User: The target is a YncE family protein from Gammaproteobacteria.

Target sequence: MPIQLFVTPDSRTLVVANQGSREKPGNSVSVVDLEGFKVTKTVETGAGAHGVVIDREGRYAYVTNSFADSVSKVDVKAGKVVGTVPVSKNPNGINMTP

Starting nanobody sequence: QVQLQESGGGLVQAGGSLRLSCAASGITGDVLLMAWYRQTPGKQRERIAIIFINGDINYVDSVKGRFTISRDDAKNTMYLQMNSLIPEDTAVYYCNLLLREGGKLYPFWGRGTQVTVSS

Predicted structure:
């Protein structure tokens, strides 16, 4: 089950959904460099950013936007959304394969 | 203000063990991870162990099987059990944590504790 963070396979980069609360939902993810222990990028995705998974190559993060009924594909190195896919209403989990 | 206090460092003979502690105070949000880094003079700081909010743990290969990270959430304290120490483990050990507060991430570092492994 996806949770609000995921580490790249090389263990160098962490992606964190800035989920917020139901009253003030977040809409972004942050990219954290674990070597230097610093936030390098914050990427807007969609309302209710929640679950994060990263592909086996560590290239793309897939972020559920629970209030926007979508999944954002984030290029981790570039720190930008490269695609957004609409999903069924209530995407409370992510089992997507790119 | 978050403060991190390391303890448990010192001089130990090769093959020996030490347990480091990192007590955190002033926590005002979610602690997403806590970690141990180490640094020898003239080298860059090296991440050696991380424990995440969900309990997942990651180690660098050079300490895997010898070091164990753990956490006592009731005390806001992280530990590093270091077994089978070798002179190459001599370093200043830093704890740190990543705090999420108000939708932002804040890294915090401890001041470090010296570990010296004699041959």
């Amino acid at each position: 089950m996806p949770i609000q963070l995921f580490v790249t396979p090389d263990s160098r980069t962490l992606v964190v959904a800035n989920q917020g609360s139901r009253e003030k939902p977040g809409n972004s993810v942050s990219v954290v460099d674990l070597e230097g222990f610093k936030v390098t990028k914050t990427v807007e995705t969609g309302a209710g950013a929640h679950g994060v998974v990263i592909d086996r190559e560590g290239r793309y993060a897939y972020v559920t936007n629970s209030f926007a009924d979508s999944v954002s594909k984030v290029d981790v190195k570039a720190g930008k959304v490269v695609g957004t896919v609409p999903v069924s209403k209530n995407p409370n989990g992510i089992n997507m394969t790119p | 203000q978050v403060q991190l206090q390391e303890s448990g460092g010192g001089l130990v003979q090769a093959g020996g063990s030490l347990r480091l502690s990192c007590a955190a105070s002033g926590i005002t949000g979610d602690v997403l991870l806590m970690a141990w880094y180490r640094q020898t003079p003239g080298k860059q700081r090296e991440r050696i162990a991380i424990i995440f909010i969900n309990g997942d743990i990651n180690y660098v290969d050079s300490v895997k099987g010898r070091f164990t990270i753990s956490r006592d959430d009731a005390k806001n304290t992280m530990y590093l059990q270091m077994n089978s120490l070798i002179p190459e483990d001599t370093a200043v050990y830093y704890c740190n944590l990543l705090l999420r507060e108000g939708g932002k991430l804040y890294p915090f570092w401890g001041r470090g504790t010296q570990v010296t492994v004699s041959s």

Reply: All the structures and binding changes discussed here are computed by a model, not measured.

User: Numbering each chain sequentially, what happens with Leu32Asn and Ile50Val in the binder?

Reply: Predicted binding is far weaker. In the starting binder, Leu32 in CDR1 rests against target Val16, and Ile50 in CDR2 against target Leu34. The model cannot place the variant reliably, so its contacts are unknown. Making one hydrophobic side chain polar and shortening another may remove too much packing. The starting design remains the running best.

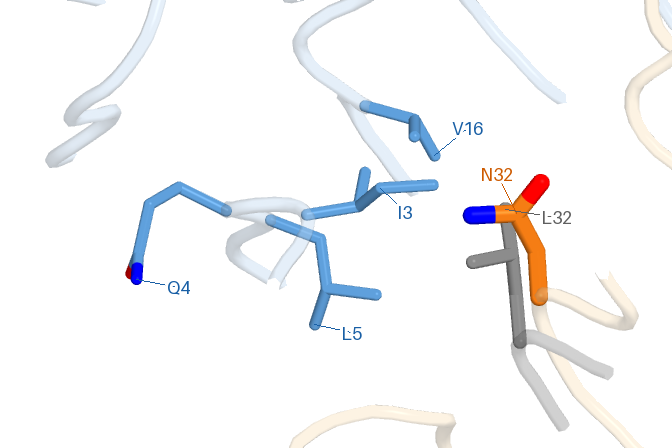
Leu32Asn is shown with the old side chain gray, the new one orange, and target Ile3, Leu5 and Val16 blue. Here and below, any dashes link polar atoms that lie close in one sampled model; the description keeps to bonds found in a majority of the models.

User: What about Leu32Val with Ile53Gln?

Reply: This variant comes out ahead in the prediction and becomes the running best. Binder residue 32 trades target Val16 for target Ile3. In CDR2, Ile53 only grazes target Leu5, whereas Gln53 lies against target Ile3 and hydrogen-bonds to its backbone. An amide plausibly suits the exposed backbone of this loop, though either swap could supply the gain.

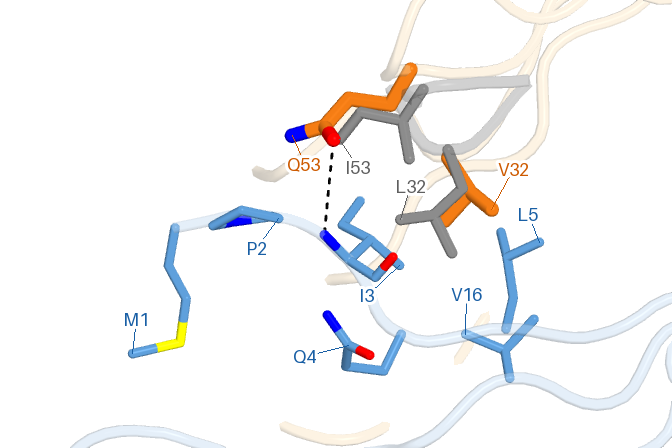
Leu32Val and Ile53Gln appear with target Ile3, Leu5 and Val16.

User: How do Leu97Ile and Arg100Trp fare?

Reply: They fall far behind in the prediction. Both are in CDR3, where residue 97 hardly reaches target Phe37 in either form. Trp100 keeps the contact with target Ile3 and adds Gln19, but loses the arginine's hydrogen bond to the backbone of target Ala17. Binder Tyr37 also loses its packing against target Leu34, and binder Leu105 leaves target Ser30, so the bulky ring may disturb the wider fit.

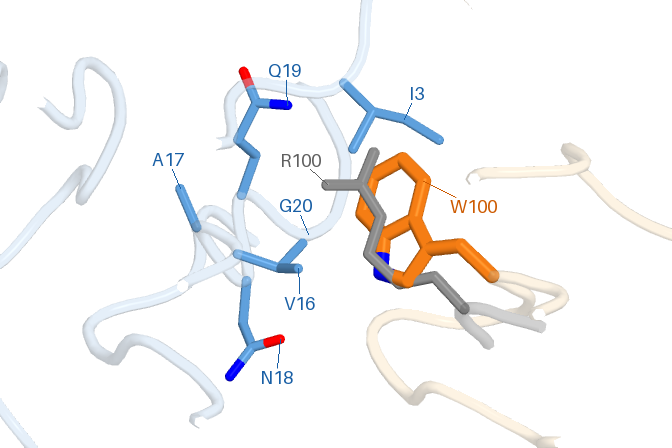
Arg100Trp is drawn beside target Ile3, Ala17 and Gln19.

User: And Leu33Ile with Gln53Tyr?

Reply: This is expected to be a weaker binder. In CDR1, Ile33 keeps target Phe37 and adds Leu14. Binder Tyr53 lies against target Pro2 and Ile3 but lacks the glutamine's hydrogen bond to the Ile3 backbone. That bond may be worth more than the added packing.

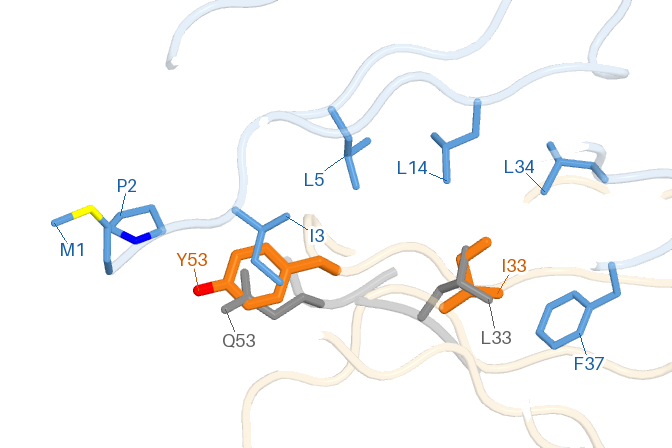
Gln53Tyr and Leu33Ile are shown with target Pro2, Ile3, Leu14 and Phe37.

User: What do Val31Trp and Gln53Met do?

Reply: They make the design less likely to bind, by the model. In CDR1, Val31 brushes target Ile3, while Trp31 finds no lasting partner. Binder Met53 reaches target Leu5 but gives up both the packing and the hydrogen bond at Ile3, which again suggests that the glutamine is useful.

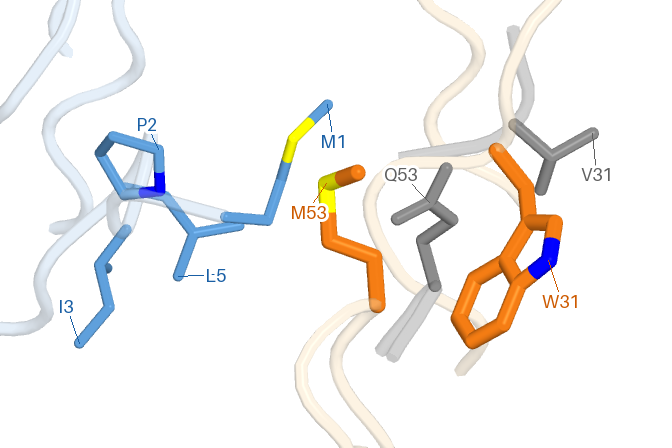
Gln53Met and Val31Trp appear near target Ile3 and Leu5.

User: Suppose the swaps are Arg100Leu and Lys104Arg.

Reply: Predicted binding is stronger, and both swaps join the running best. Binder Leu100 gives up the hydrogen bond to target Ala17 but keeps Ile3 and adds Asn18 and Gln19. CDR3 residue 104 makes no stable contact before or after. The leucine is thus the likelier contributor, perhaps because a compact hydrophobic side chain fits between these target loops, but no variant tests it alone.

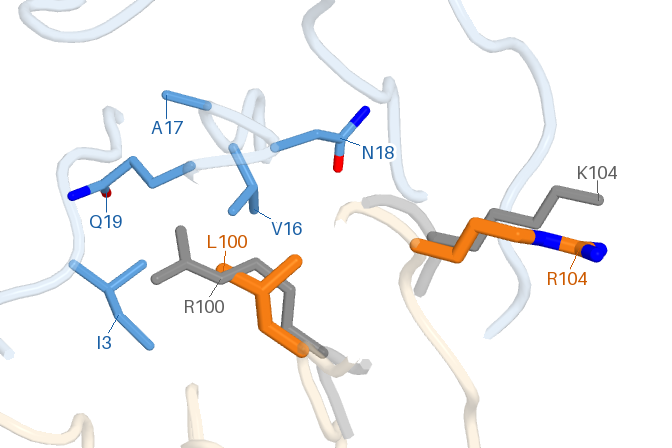
Arg100Leu and Lys104Arg are drawn with target Ile3, Ala17, Asn18 and Gln19.

User: What happens with Val31Leu and Leu105Lys?

Reply: The pair is predicted to be very damaging. Binder Leu31 gains only a glancing contact with target Ile3. In CDR3, Lys105 keeps the leucine's contacts with target Val16, Ser30 and Val39 and adds hydrogen bonds to Asn18 and Ser30. However, binder Leu100 loses target Ile3 and Asn18. Those losses, and the cost of putting a charge beside valines, may outweigh the new bonds.

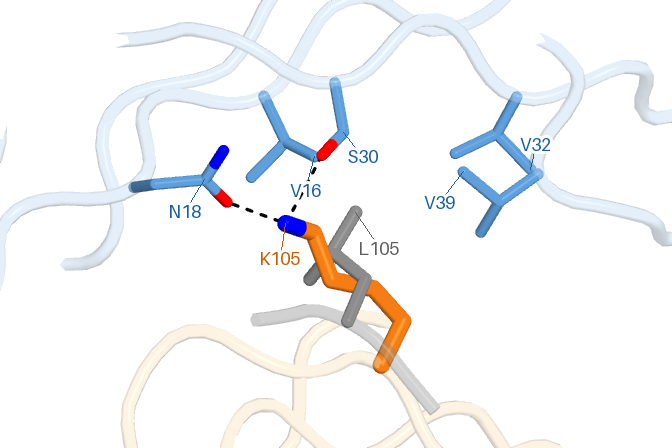
Leu105Lys is shown among target Val16, Asn18, Ser30 and Val39.

User: How about Asp30Glu and Gln53Pro?

Reply: That variant comes out behind in the prediction. CDR1 residue 30 touches target Ile3 either way. In the running best, Gln53 hydrogen-bonds to the backbones of target Met1 and Ile3. Proline cannot donate such bonds and sits against target Leu5 instead, which probably contributes to the drop. Binder Leu98 also moves from target Phe37 to target Val32.

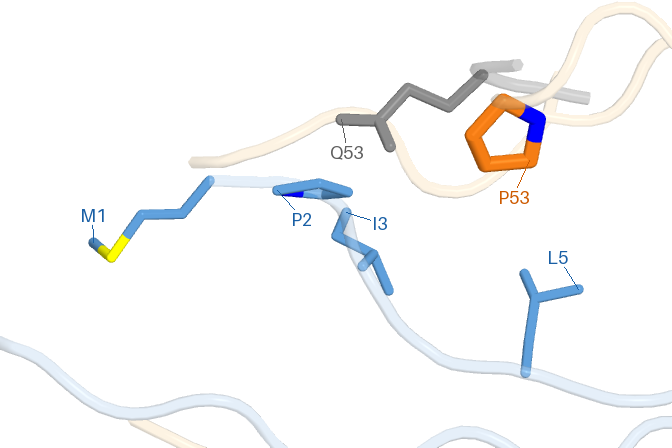
Gln53Pro appears with target Met1, Ile3 and Leu5.

User: And Asp30Arg with Leu97Met?

Reply: Predicted binding is weaker. Binder Arg30 keeps target Ile3 and gains a hydrogen bond to the Met1 backbone, while binder residue 97 still only skims target Phe37. Binder Phe52 picks up target Leu14, but binder Gln53 loses both its bonds to the target backbone. The arginine may be competing for the same stretch of chain.

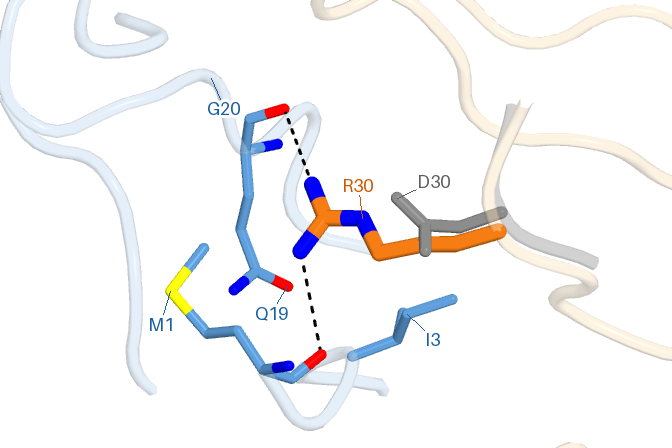
Asp30Arg is drawn beside target Met1 and Ile3.

User: What comes of Leu98Tyr and Leu100Ile?

Reply: By the model, this variant is far less likely to bind. In the running best's CDR3, Leu98 meets target Phe37, and Leu100 meets target Ile3, Asn18 and Gln19. No dependable arrangement emerges for the variant, so contacts cannot show whether the larger ring or the altered branching is responsible.

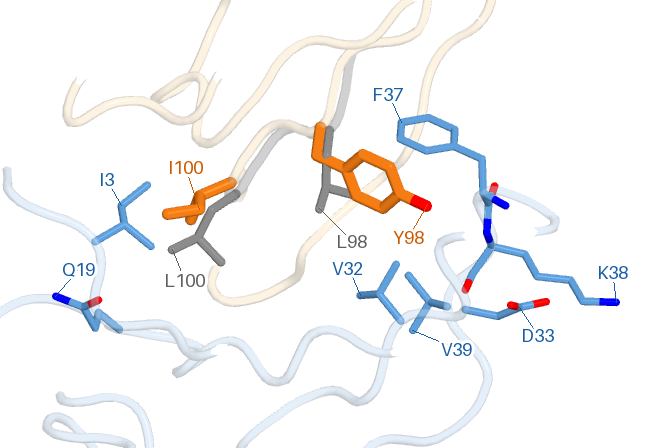
Leu100Ile and Leu98Tyr are laid onto the earlier design's pose, with target Ile3, Gln19 and Phe37.

User: What about Leu98Ile and Leu100Gln at those same positions?

Reply: This too is expected to be a much weaker binder. Again the model finds no reliable placement, leaving no new contacts to compare. At least one leucine seems to matter for its shape, against target Phe37 or around target Ile3, but the paired swaps do not reveal which.

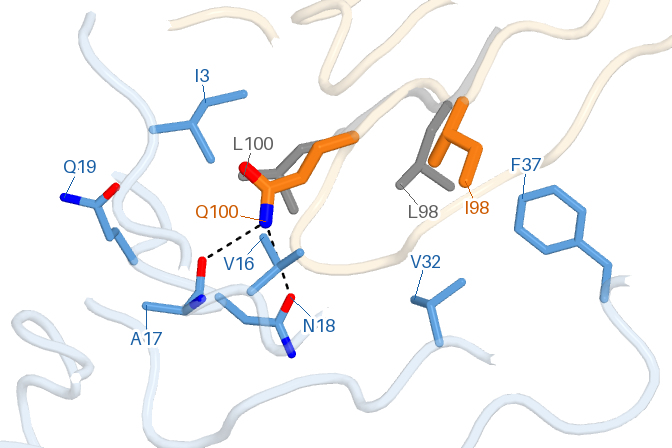
Leu100Gln and Leu98Ile are shown with target Ile3, Asn18, Gln19 and Phe37.

User: How does a variant with Leu33Phe, Asn96Leu, Leu97Lys and Phe108Lys do?

Reply: The set is predicted to be advantageous, and all four swaps enter the running best. Where binder Leu33 meets only target Phe37, Phe33 also reaches target Leu14 and Leu34. In CDR3, Leu96 replaces a polar amide against target Phe37, while Lys97 and Lys108 drop their predecessors' faint contacts with that ring.

Elsewhere, binder Asp30 bonds to the backbone of target Met1, and framework Tyr37 and Arg45 engage target Gly36, though binder Leu105 loses target Val39. Fuller coverage of the hydrophobic patch is a reasonable explanation, but the credit belongs to the group.

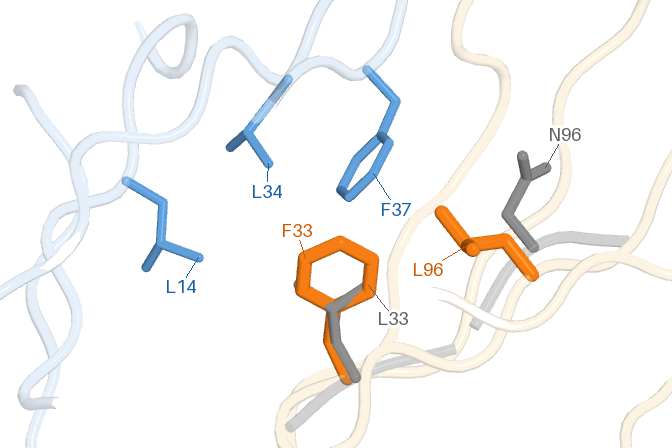
Leu33Phe and Asn96Leu appear with target Leu14, Leu34 and Phe37.

User: What is the effect of Leu96Asn with Gly103Leu?

Reply: Predicted binding is much weaker. Binder Asn96 still touches target Phe37, though with a polar group. In CDR3, Gly103 makes a backbone-to-backbone hydrogen bond with target Gln19, which Leu103 exchanges for contact with target Gly20. Binder Tyr37 also loses packing against target Leu34 and Gly36. Glycine may permit a loop shape that leucine disfavors, but the reversal at 96 could matter too.

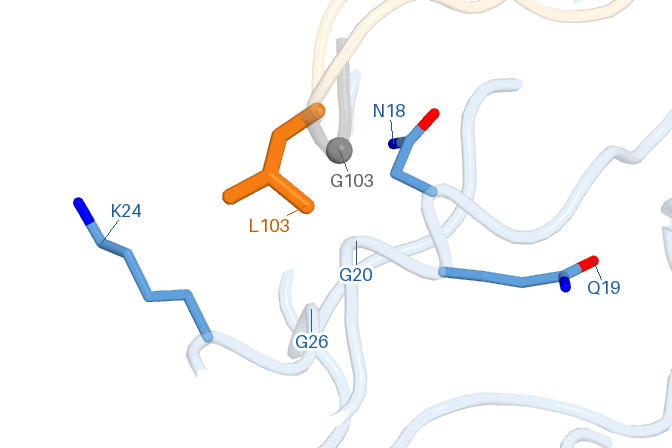
Gly103Leu is drawn near target Gln19 and Gly20.

User: And Asp30Ser, Phe52Val, Leu100Phe and Gly102Tyr together?

Reply: They come out behind in the prediction. Binder Ser30 keeps target Ile3 but loses Met1, and Val52 in CDR2 keeps target Val7 but loses Leu5. Binder Phe100 holds target Ile3 while trading Asn18 and Gln19 for target Val16 and Ser30. Binder Tyr102 loses the glycine's light touch on target Gln19. The whole binder shifts, gaining contacts around target Leu5 but drawing its Phe33 away from target Leu14 and Phe37, which may be the costlier change.

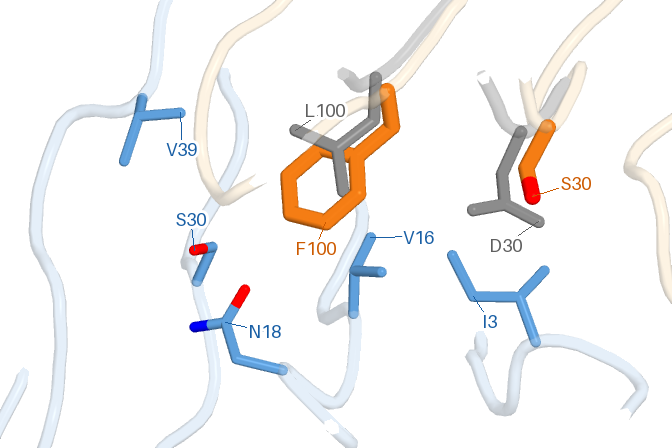
Leu100Phe and Asp30Ser are shown with target Ile3, Val16, Asn18 and Ser30, with the old binder laid onto the new pose.

User: What about Ile50Tyr, Phe52Tyr, Asn58Arg and Leu96Arg?

Reply: These are predicted to be severely damaging. In the running best, Ile50 meets target Leu34, Phe52 covers target Leu5 and Val7, Asn58 hydrogen-bonds to target Ser11, and Leu96 meets target Phe37. The variant has no trustworthy modelled placement. Added bulk and charge may suit this largely hydrophobic surface poorly, but no single swap can be blamed.

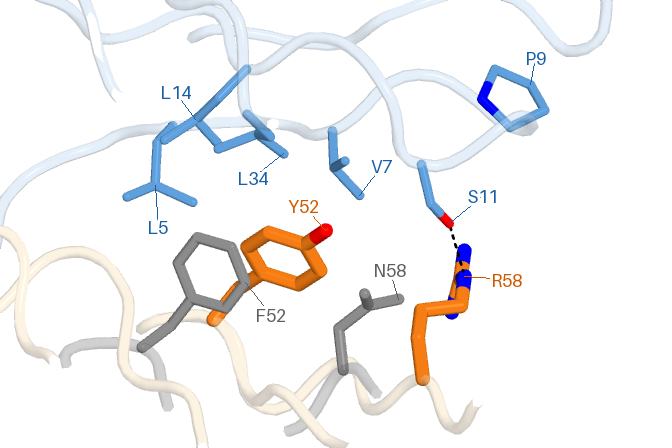
Phe52Tyr and Asn58Arg appear with target Leu5, Val7 and Ser11.

User: How do Asp30Val and Phe33Val turn out?

Reply: The model rates this variant far less likely to bind. Binder Val30 keeps target Ile3 but loses the packing and hydrogen bond at Met1. Binder Val33 scarcely reaches target Leu14, where the phenylalanine spans Leu14, Leu34 and Phe37. Binder Phe52 picks up target Leu14 and Leu34, but the framework contacts with target Gly36 disappear. Valine is probably too small to cover the patch.

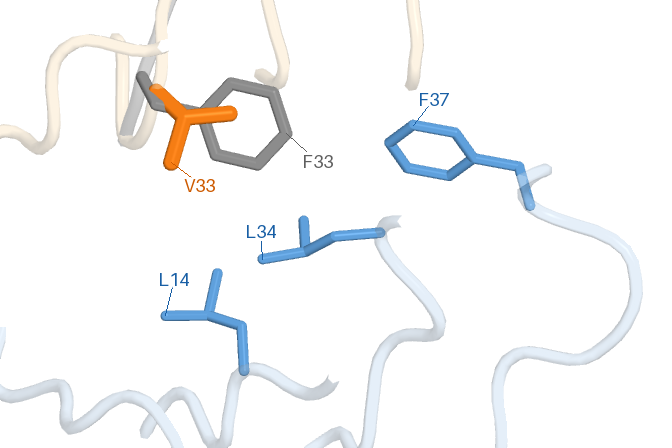
Phe33Val is drawn with target Leu14, Leu34 and Phe37.

User: What happens with Val31Thr and Leu98Arg?

Reply: A much weaker binder is expected. Binder residue 31 grazes target Ile3 in both forms, and Arg98 still lies against target Phe37. But the binder repositions: despite some new contacts, its Asp30 loses target Met1 and its Val32 loses target Ile3. A long, charged side chain in the cluster around target Phe37 may force that movement.

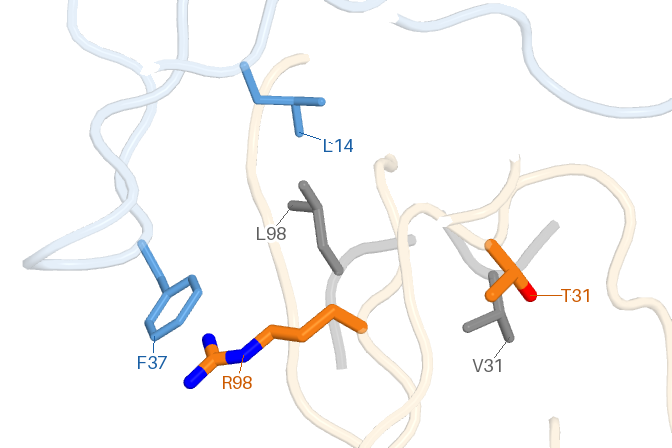
Leu98Arg and Val31Thr are shown with target Leu14 and Phe37.

User: Which design is best overall?

Reply: It is the running best carrying Leu32Val, Leu33Phe, Ile53Gln, Asn96Leu, Leu97Lys, Arg100Leu, Lys104Arg and Phe108Lys. Its predicted binding is far stronger than the starting design's, and the model is confident in its interface.

Final sequence: QVQLQESGGGLVQAGGSLRLSCAASGITGDVVFMAWYRQTPGKQRERIAIIFQNGDINYVDSVKGRFTISRDDAKNTMYLQMNSLIPEDTAVYYCLKLLLEGGRLYPKWGRGTQVTVSS

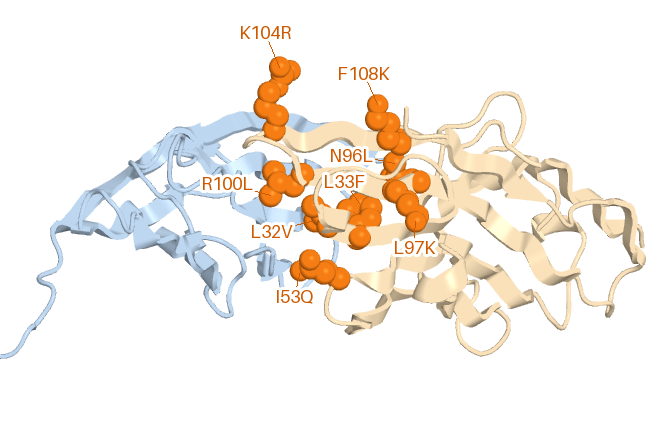
The whole final complex has the target in pale blue and the binder in pale orange, with side chains that differ from the start as orange spheres.

User: What does this target want from a binder?

Reply: The predictions favor hydrophobic coverage of target Phe37, Leu34 and Leu14. The binder supplies it with an aromatic Phe33 and leucines at 96 and 98, supported by Tyr37, Ile50, Pro107 and Trp109. Binder Phe52 extends the coverage to target Leu5 and Val7, binder Val32 and Leu100 offer compact aliphatic groups to target Ile3, and binder Leu105 covers target Val16.

Around this packing, they favor hydrogen bonds to the backbone of target loops: binder Asp30 to Met1, Gln53 to Met1 and Ile3, Gly103 to Gln19, Tyr37 to Leu34, and Arg45 to Gly36 and Phe37. Binder Arg47 and Asn58 hold target Serine 11, and Arg47 also forms a salt bridge with target Glu35.

Since the swaps come in groups, the cautions are inferences. In the binder, the predictions argue against charge at 96, 98 or 105, small side chains at 33 or 52, aromatic bulk at 100, and replacing Gln53 or Gly103. Charge appears tolerated at 97, 104 and 108, which stay clear of the target. A new hydrogen bond seems to be worth little if it displaces a neighbor's contacts.